The target is a protein from Cytophagales that contains a MerR-type helix-turn-helix domain, and the sequence used here may be just one domain of it. The site is a mostly helical surface, with a short stretch of loop, that mixes charged and nonpolar side chains.

Target sequence: METHIITITYRECAAVYGLSETDLREFTEFGLVQRAEAPDTILAEPDHLARLARLQHDLGLSPEGVDIVLAMRQRLLSLQAELQRQQARAAQLERLLGGSAPTFDID

The starting design was an antibody Fv: VH: QVQLVQSGAEVKKPGASVKVSCKASGYYVIVYPHHWVRQAPGQRPEWMGWISPDEGETKYSQKFQDRVNLTRDTSASTVFMELINLRFEDTAIYYCIRSRGSFPWGQGTLVTVSS VL: EIVLTQSPLSLPVTLGQPASISCRSSQDLLNSKGDSDLNWFQQRPGQSPRRLIYKAKWRSSGVPDRFSGSGSGTDFTLRISRVEAEDIGVYYCMQNLQTPWTFGQGTRLEIK

Predicted structure:
């Protein structure tokens, strides 16, 4: 998977992606985009900027709302991974406790 | 609108305990870390501890480790700070803080310890 | 534990004039991304602290552009280009590079 990080000004980002400069400053404060050394400039992947724009335009979310959605998504993915791990553990225990000890003869 | 609203002022005697609540609106506490600091009259703020998102893991200042307990009720979007074995020097305003985005502070809860 | 030392502790200024507050850290505050984890807070009388500056130099949302931060590593400065009556209060630097968070002693800004 290729990553293409670009350097873009807040003004250029607003023109290209339709994100307001005010919102881009809030995204930066949340750490959803990273500041570059030049004034009013960020480092970001174009796909990431497009995603922020879709969340804002399609769902009408403020930058606070966008951050909350992304944080909740990350929490959901973590819980799904934990659920899969617990399901695998439960299946292993069912084989070991299924009323006999044939599982101890596996290789 | 993001807001942290704390429980009201409390007057306690030495040796008692206090539990301060901090209700988050505009977001859920499970997604963000929360910190507690206190500020005694005329003093700089003093960090007490924090509770992590996800698992609710806590970390405390060495000064308070034996007396402070941070918990949360995620269904009520509320975090709590309990301080036990209160002393006169614990008289302070206690603040909850979300350390993300605008870095909001609660309005503060005055705890007065007097005999 | 990281110690922050502010100067001056008391800062009387004339309305409309600039003000400058220093914060010195006992340790380098540079994080792994190359930013300094130094914040400036304003506490107006009777209110909770409000963050003005994060990562030494970036204004928080809603903070007037007369506030600016500079510095890196161990030496940091908060500047107010033109002091207004609403700027009265106590200013704290704070590091969040590591826990425990630590604050400077505070600088009380007053109008002459």
């Amino acid at each position: 998977m290729e990553t293409h990080i670009i350097t873009i000004t807040y003004r250029e980002c607003a023109a290209v992606y339709g994100l307001s400069e005010t919102d881009l400053r809030e995204f930066t404060e949340f750490g959803l985009v990273q500041r570059a050394e030049a004034p009013d400039t960020i480092l970001a992947e174009p796909d990431h900027l497009a995603r922020l724009a879709r969340l804002q335009h399609d769902l009408g979310l403020s930058p606070e709302g966008v951050d909350i959605v992304l944080a909740m998504r990350q929490r959901l993915l973590s819980l799904q991974a934990e659920l899969q791990r617990q399901q695998a553990r439960a299946a292993q225990l069912e084989r070991l406790l299924g009323g006999s000890a044939p599982t101890f003869d596996i290789d | 609108q993001v807001q942290l609203v704390q429980s009201g002022a409390e007057v306690k005697k030495p040796g008692a305990s206090v539990k301060v609540s901090c209700k988050a609106s505009g977001y859920y506490v499970i997604v963000y870390p929360h910190h507690w600091v206190r500020q005694a009259p005329g003093q700089r703020p003093e960090w007490m501890g924090w509770i992590s998102p996800d698992e609710g893991e806590t970390k405390y200042s060495q000064k308070f480790q034996d007396r402070v307990n941070l918990t949360r009720d995620t269904s009520a979007s509320t975090v709590f700070m309990e301080l036990i074995n209160l002393r006169f020097e614990d008289t302070a305003i206690y603040y909850c803080i979300r350390s993300r985005g605008s870095f909001p502070w609660g309005q503060g809860t005055l705890v007065t310890v007097s005999s | 534990e990281i110690v922050l030392t502010q100067s001056p502790l008391s800062l009387p200024v004339t309305l409309g004039q600039p003000a400058s507050i220093s914060c010195r850290s006992s340790q380098d505050l540079l994080n792994s991304k190359g930013d300094s984890d130094l914040n400036w807070f304003q506490q107006r009388p009777g209110q909770s602290p409000r963050r003005l500056i994060y990562k030494a130099k970036w204004r928080s949302s809603g903070v007037p552009d007369r506030f600016s931060g500079s510095g890196s590593g161990t030496d940091f400065t908060l500047r107010i280009s033109r002091v207004e009556a609403e700027d009265i209060g106590v200013y704290y630097c704070m590091q969040n590079l590591q826990t425990p968070w630590t604050f400077g002693q505070g600088t009380r800004l007053e109008i002459k």

Every structure and every verdict on binding below came from computation, and none from experiment. H: and L: mark the antibody's heavy and light chains, each numbered sequentially, and residues without a prefix belong to the target.

At the outset, the heavy chain met target Phe30 and the helical stretch from Glu64 to Arg75, while the light chain touched Glu29, Arg35 and Glu37. Each candidate was built on the best design so far, called the working design, and compared with it.

## Candidate 1

The substitutions were H:Ile30Pro/H:Arg100Trp/L:Ser60Lys. H:Ile30 in CDR-H1 had no steady contact, and L:Ser60 in CDR-L2 hydrogen-bonded to Glu29. H:Arg100 in CDR-H3 formed a salt bridge with Asp67, lay against Phe30 and hydrogen-bonded to its backbone.

The candidate was expected to be a much weaker binder and was dropped. No reliable complex emerged. Tryptophan cannot replace arginine's charge, a plausible cost, though the other changes may have contributed.

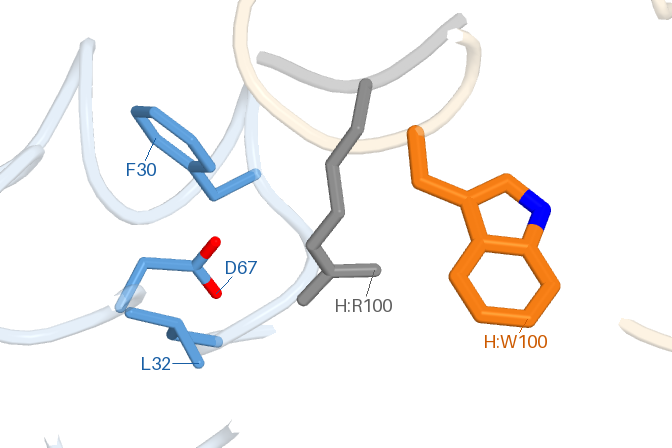
H:Arg100Trp overlaid on the working pose near Phe30, Leu32 and Asp67, with the old side chain gray, the new one orange and target residues blue. In every panel, a dashed line is a polar contact in that particular model; only those that persist from model to model count as bonds in the text.

## Candidate 2

H:Gly101Lys altered a CDR-H3 glycine that only grazed Glu29 and Phe30.

This change alone gave what was expected to be a much weaker binder, with no dependable placement on the target. Although lysine might seem to suit the acidic neighborhood, the loop probably needed glycine's small size or backbone freedom. Glycine stayed.

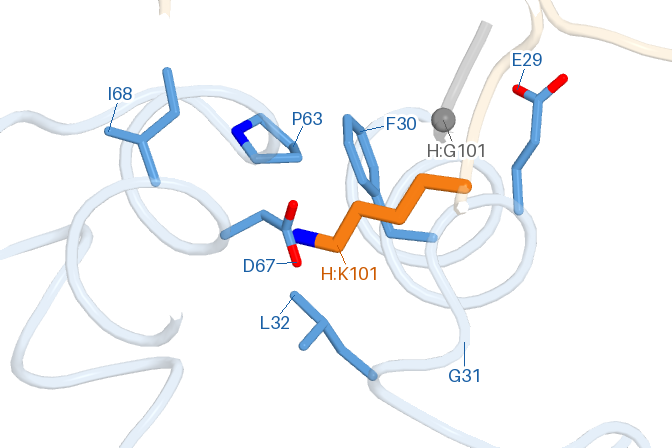
H:Gly101Lys overlaid on the working pose near Glu29, Phe30 and Asp67.

## Candidate 3

H:Gly101Asn/L:Tyr54Arg changed the same glycine along with a framework tyrosine that rested against Glu29.

A much weaker binder was expected, and the pair was discarded. Its binding geometry was unresolved. Even a modest, neutral side chain may have crowded H:101, but the tyrosine's loss could also have mattered.

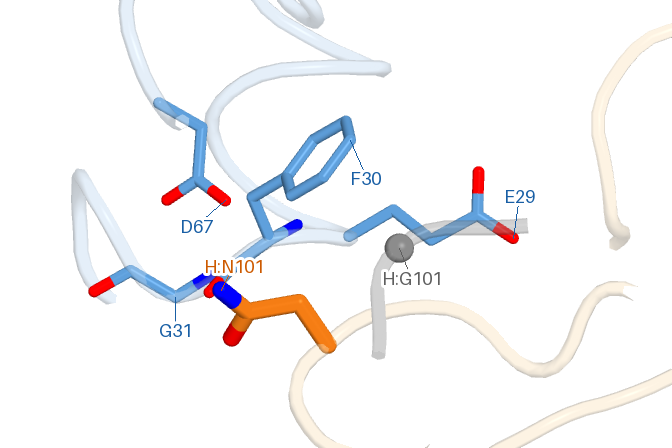
H:Gly101Asn overlaid on the working pose beside Glu29, Phe30 and Asp67.

## Candidate 4

H:Tyr28Asn replaced a CDR-H1 residue that had no lasting contact with the target.

The result was expected to be a stronger binder and became the working design. Asparagine made no steady contact either. Elsewhere, H:Tyr27 and H:Arg98 gained packing against Glu64, while H:Tyr32 lost its packing on Ile68 and H:Asp54 its salt bridge with Arg75. The loop may have settled differently, but the contacts did not clearly explain the gain.

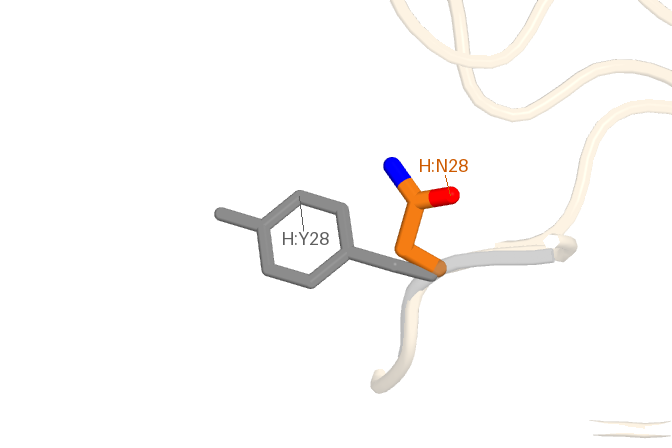
H:Tyr28Asn, with the earlier binder overlaid on the new pose and no target residue close enough to draw.

## Candidate 5

In H:Arg100Ile/H:Gly101Asp/L:Arg59Asp, the arginine that engaged Phe30 and Asp67 changed together with its glycine neighbor. L:Arg59 in CDR-L2 had sat near a like charge, Arg25.

Expected to be a much weaker binder, this candidate was set aside without a credible pose. Any relief of repulsion near Arg25 was probably outweighed by losing the Asp67 salt bridge and placing an acid near Glu29.

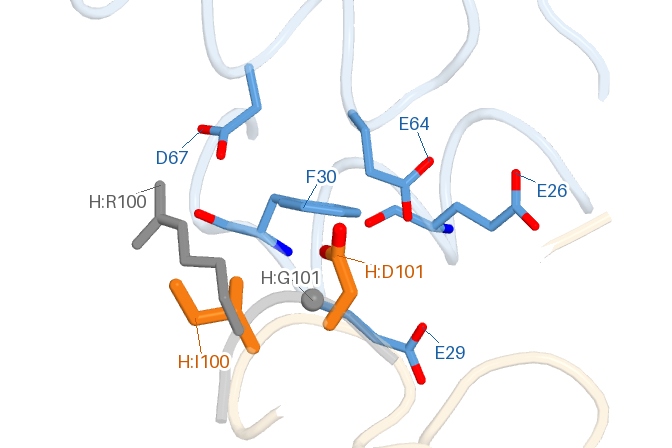
H:Arg100Ile/H:Gly101Asp overlaid on the working pose near Glu29, Phe30 and Asp67.

## Candidate 6

H:Arg98Gly/H:Gly101Arg/L:Ser60Ala effectively moved an arginine along CDR-H3. H:Arg98 had packed and paired with Glu64, H:Gly101 had skimmed Glu29 and Phe30, and L:Ser60 had hydrogen-bonded to Glu29.

The combination was expected to be a much weaker binder and went no further. No trustworthy arrangement was found. The loop kept its net charge, suggesting that the placement of charges mattered, although the missing serine hydroxyl clouded that reading.

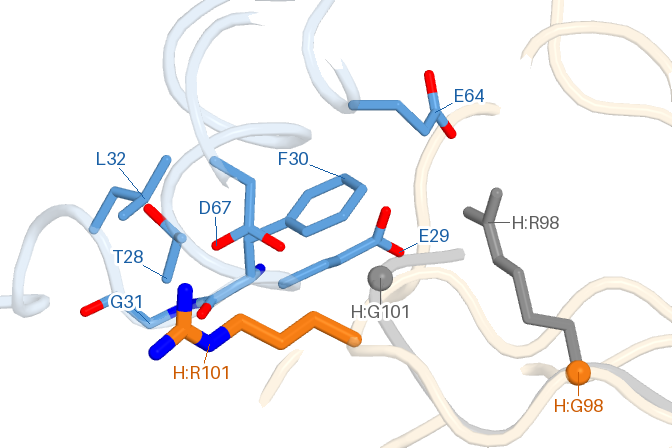
H:Arg98Gly/H:Gly101Arg overlaid on the working pose near Glu29, Phe30, Glu64 and Asp67.

## Candidate 7

This candidate carried H:Asn28Pro/L:Trp58Asp/L:Asn96Asp. L:Trp58 in CDR-L2 had leaned on Arg35, while neither H:Asn28 nor L:Asn96, in CDR-L3, touched the target consistently.

It was expected to be a stronger binder, so all three substitutions were carried forward. L:Asp58 formed a salt bridge with Arg35, H:Pro28 packed on Ile68, and L:Asp96 still had no steady partner. H:Tyr27 shifted from Glu64 to Ile68, H:Ile30 reached Arg75, and H:Tyr32 hydrogen-bonded to the Ile68 backbone, though H:Val31 and H:Arg98 lost some packing. Charge pairing and a stiffer CDR-H1 were both plausible benefits, but neither was tested alone.

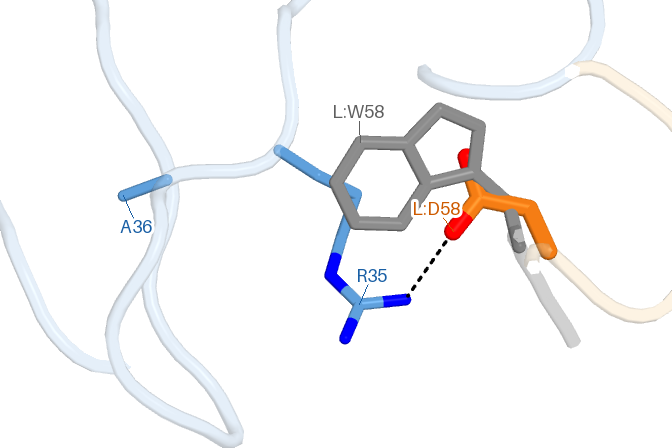
L:Trp58Asp beside target Arg35 and Ala36.

## Candidate 8

H:Ser102Tyr enlarged a CDR-H3 residue that had just brushed Glu29.

The candidate was expected to be a comparable binder, and the working design stood. Tyrosine hydrogen-bonded to Glu26 and lay against Glu29 and Phe30. However, H:Arg100 lost its packing on Phe30 and H:Tyr32 its bond to the Ile68 backbone, so gains and losses apparently canceled.

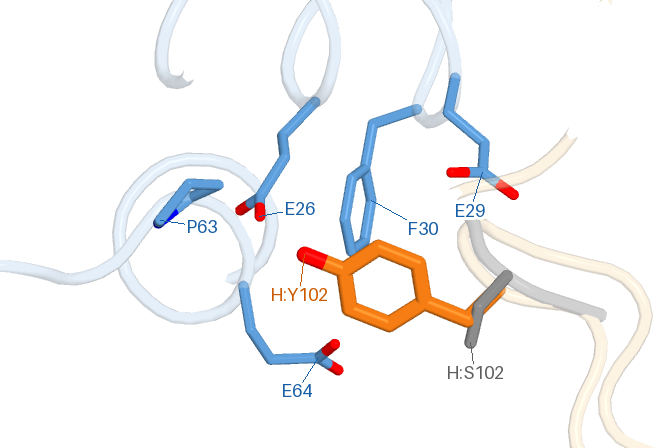
H:Ser102Tyr near Glu26, Glu29 and Phe30.

## Candidate 9

H:Ile30Trp/H:Tyr32Lys changed two CDR-H1 residues. H:Ile30 had rested on Arg75. H:Tyr32 had packed against Asp67 and Ile68, hydrogen-bonding to Asp67 and the Ile68 backbone.

The pair was expected to make a weaker binder and was not kept. Tryptophan covered Met72 and Arg75, and H:Glu55 paired with Arg75. Lysine formed a salt bridge with Asp67 but left Ile68, while H:Arg100 lost its own Asp67 bridge and its Phe30 packing. The lysine may simply have competed with the arginine for one acid.

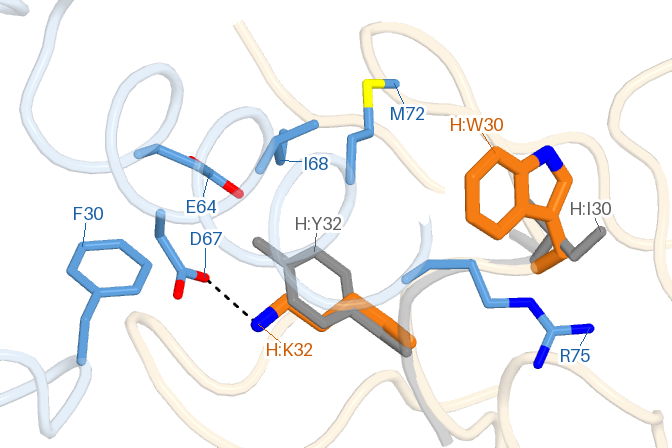
H:Ile30Trp/H:Tyr32Lys near Asp67, Ile68, Met72 and Arg75.

## Candidate 10

H:Tyr32Phe/L:Tyr54Lys replaced the tyrosine bonded to Asp67 and Ile68, and also the one that packed on Glu29 and by now hydrogen-bonded to its backbone.

The expectation was a much weaker binder, and both tyrosines stayed. The complex could not be modelled with confidence. Losing the hydroxyl at H:32, the ring at L:54, or both could have been responsible.

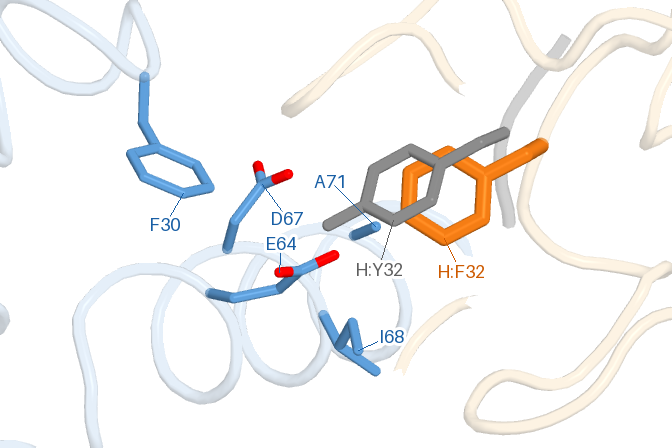
H:Tyr32Phe near Asp67, Ile68 and Ala71.

## Candidate 11

H:Tyr32Trp/L:Tyr54Gln revisited those tyrosines, the first lying on Asp67 and Ile68 and the second on Glu29.

This too was expected to be a much weaker binder and was dropped. Glutamine preserved the Glu29 contacts, while tryptophan packed on Asp67, Ile68 and Ala71 without hydrogen bonding. H:Arg100 no longer packed on Phe30, L:Ser60 lost its bond to Glu29, and H:Arg72 approached the like-charged Arg75. Extra nonpolar contact apparently could not compensate.

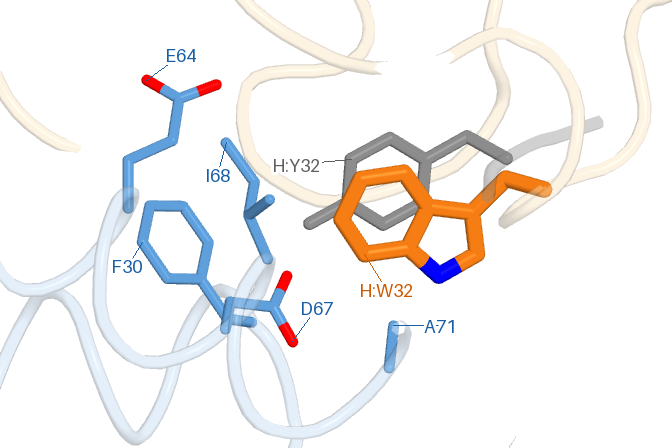
H:Tyr32Trp near Asp67, Ile68 and Ala71.

## Candidate 12

H:Tyr27Val/H:Tyr32Phe changed two CDR-H1 tyrosines that touched Ile68, with H:Tyr32 also bonded to Asp67.

The candidate was expected to be a much weaker binder, leaving the working design unchanged. Valine still met Ile68, and phenylalanine packed on Asp67, Ile68 and Ala71. The hydrogen bonds at H:32 vanished, H:Arg100 released Phe30, and H:Ile30 left Arg75. The tyrosine hydroxyl may have helped align the heavy chain, though valine's share was unknown.

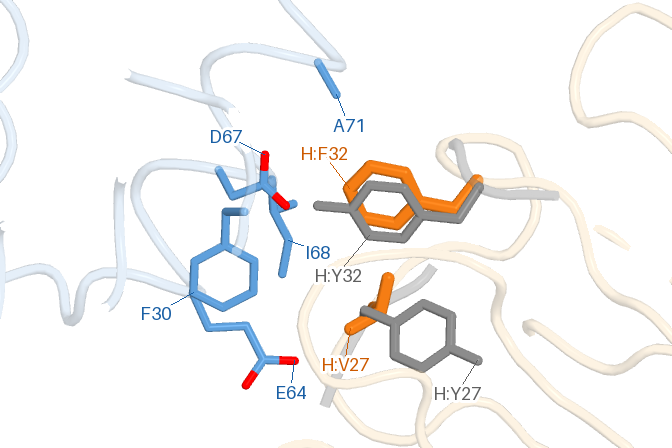
H:Tyr27Val/H:Tyr32Phe near Asp67, Ile68 and Ala71.

## Candidate 13

H:Gly101Glu/L:Ser60Asp/L:Ser61Asp introduced acids around Glu29, which the glycine had grazed and both CDR-L2 serines had hydrogen-bonded.

A much weaker binder was expected, with no convincing pose, and the set was rejected. Repulsion from Glu29 was a likely cause, along with crowding at H:101.

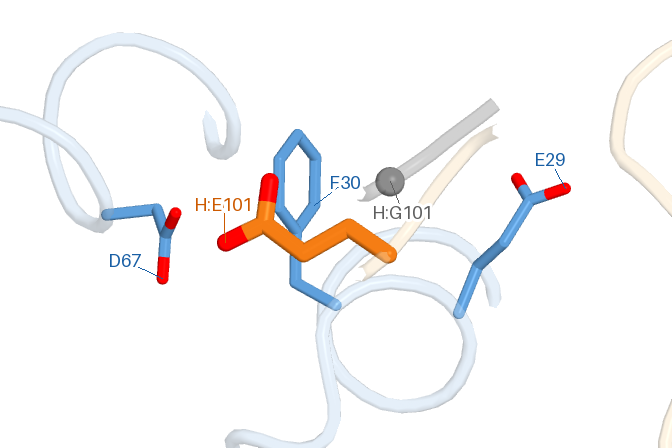
H:Gly101Glu overlaid on the working pose near Glu29, Phe30 and Asp67.

## Candidate 14

The substitutions were H:Ile30Leu/L:Tyr54Lys/L:Ser61Leu. H:Ile30 had touched Arg75, while L:Tyr54 and L:Ser61 had both hydrogen-bonded to Glu29.

Together they were expected to give a much weaker binder, and none was retained. L:Lys54 bonded to the Thr28 and Glu29 backbones but formed no salt bridge. L:Leu61 packed on Glu26 and Glu29 without hydrogen bonds, and H:Leu30 had no steady contact. L:Ser60 let go of Glu29, as H:Arg100 did of Phe30. Replacing polar partners of Glu29 with a nonpolar surface probably contributed.

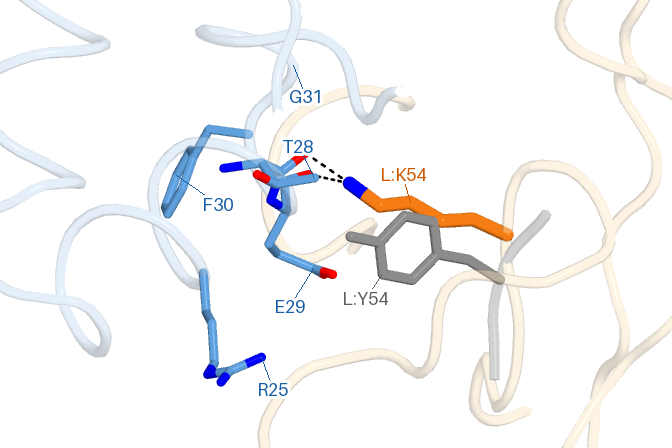
L:Tyr54Lys near Thr28, Glu29 and Phe30.

## Candidate 15

H:Pro53Val/H:Ser102Pro changed a CDR-H2 proline that lightly touched Arg75 and the CDR-H3 serine that brushed Glu29.

The pair was expected to yield a stronger binder and was adopted. Valine remained marginal at Arg75, whereas H:Pro102 packed on Phe30. H:Pro28 gained contact with Met72, and H:Val31 and H:Tyr32 with Ala71. Unlike tyrosine at H:102, the compact proline reached Phe30 without displacing H:Arg100. That may explain the gain, though valine's contribution was not separated.

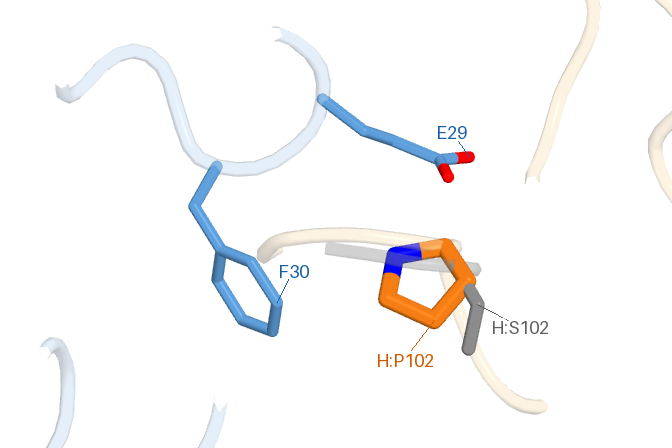
H:Ser102Pro beside Glu29 and Phe30.

## What the predictions favored

Candidate 15 was the best design overall, differing from the start by H:Tyr28Pro/H:Pro53Val/H:Ser102Pro/L:Trp58Asp/L:Asn96Asp. It was expected to be a much stronger binder than the starting antibody, and its modelled interface was moderately confident.

Final sequence: VH: QVQLVQSGAEVKKPGASVKVSCKASGYPVIVYPHHWVRQAPGQRPEWMGWISVDEGETKYSQKFQDRVNLTRDTSASTVFMELINLRFEDTAIYYCIRSRGPFPWGQGTLVTVSS VL: EIVLTQSPLSLPVTLGQPASISCRSSQDLLNSKGDSDLNWFQQRPGQSPRRLIYKAKDRSSGVPDRFSGSGSGTDFTLRISRVEAEDIGVYYCMQDLQTPWTFGQGTRLEIK

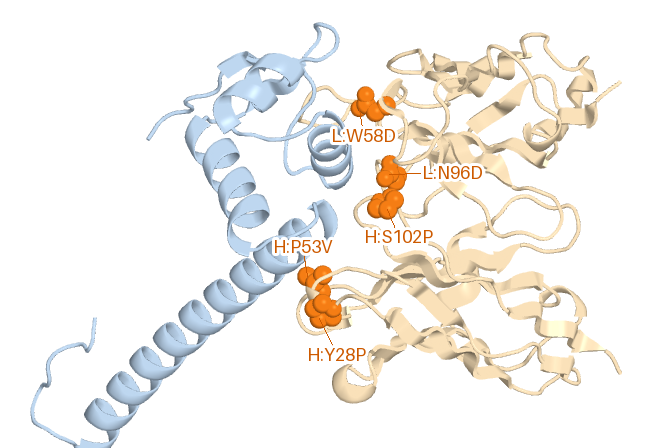
The whole final complex, with the target pale blue, the binder pale orange and side chains that differ from the start as orange spheres.

The predictions favored well-placed partners for the target's acids: arginine at H:98 for Glu64, arginine at H:100 for Asp67 and neighboring Phe30, and tyrosine at H:32, supplying both a ring and a hydroxyl to Asp67 and Ile68. Glu29 was held by L:Arg51, L:Tyr54 and the small polar serines at L:60 and L:61, while Arg35 accepted an aspartate at L:58. Around these, compact nonpolar residues at H:28, H:30 and H:31 covered Ala71, Met72 and Arg75, and proline at H:102 met Phe30. Most of these preferences were inferred from grouped substitutions.

The clearest thing to avoid was replacing H:Gly101: every candidate that did so was predicted to bind far more weakly, including the one with lysine alone. The predictions also disfavored designs that removed the CDR-H3 arginines, replaced H:Tyr32 or L:Tyr54, put acids beside Glu29, or gained new contacts at the expense of H:Arg100's hold on Phe30.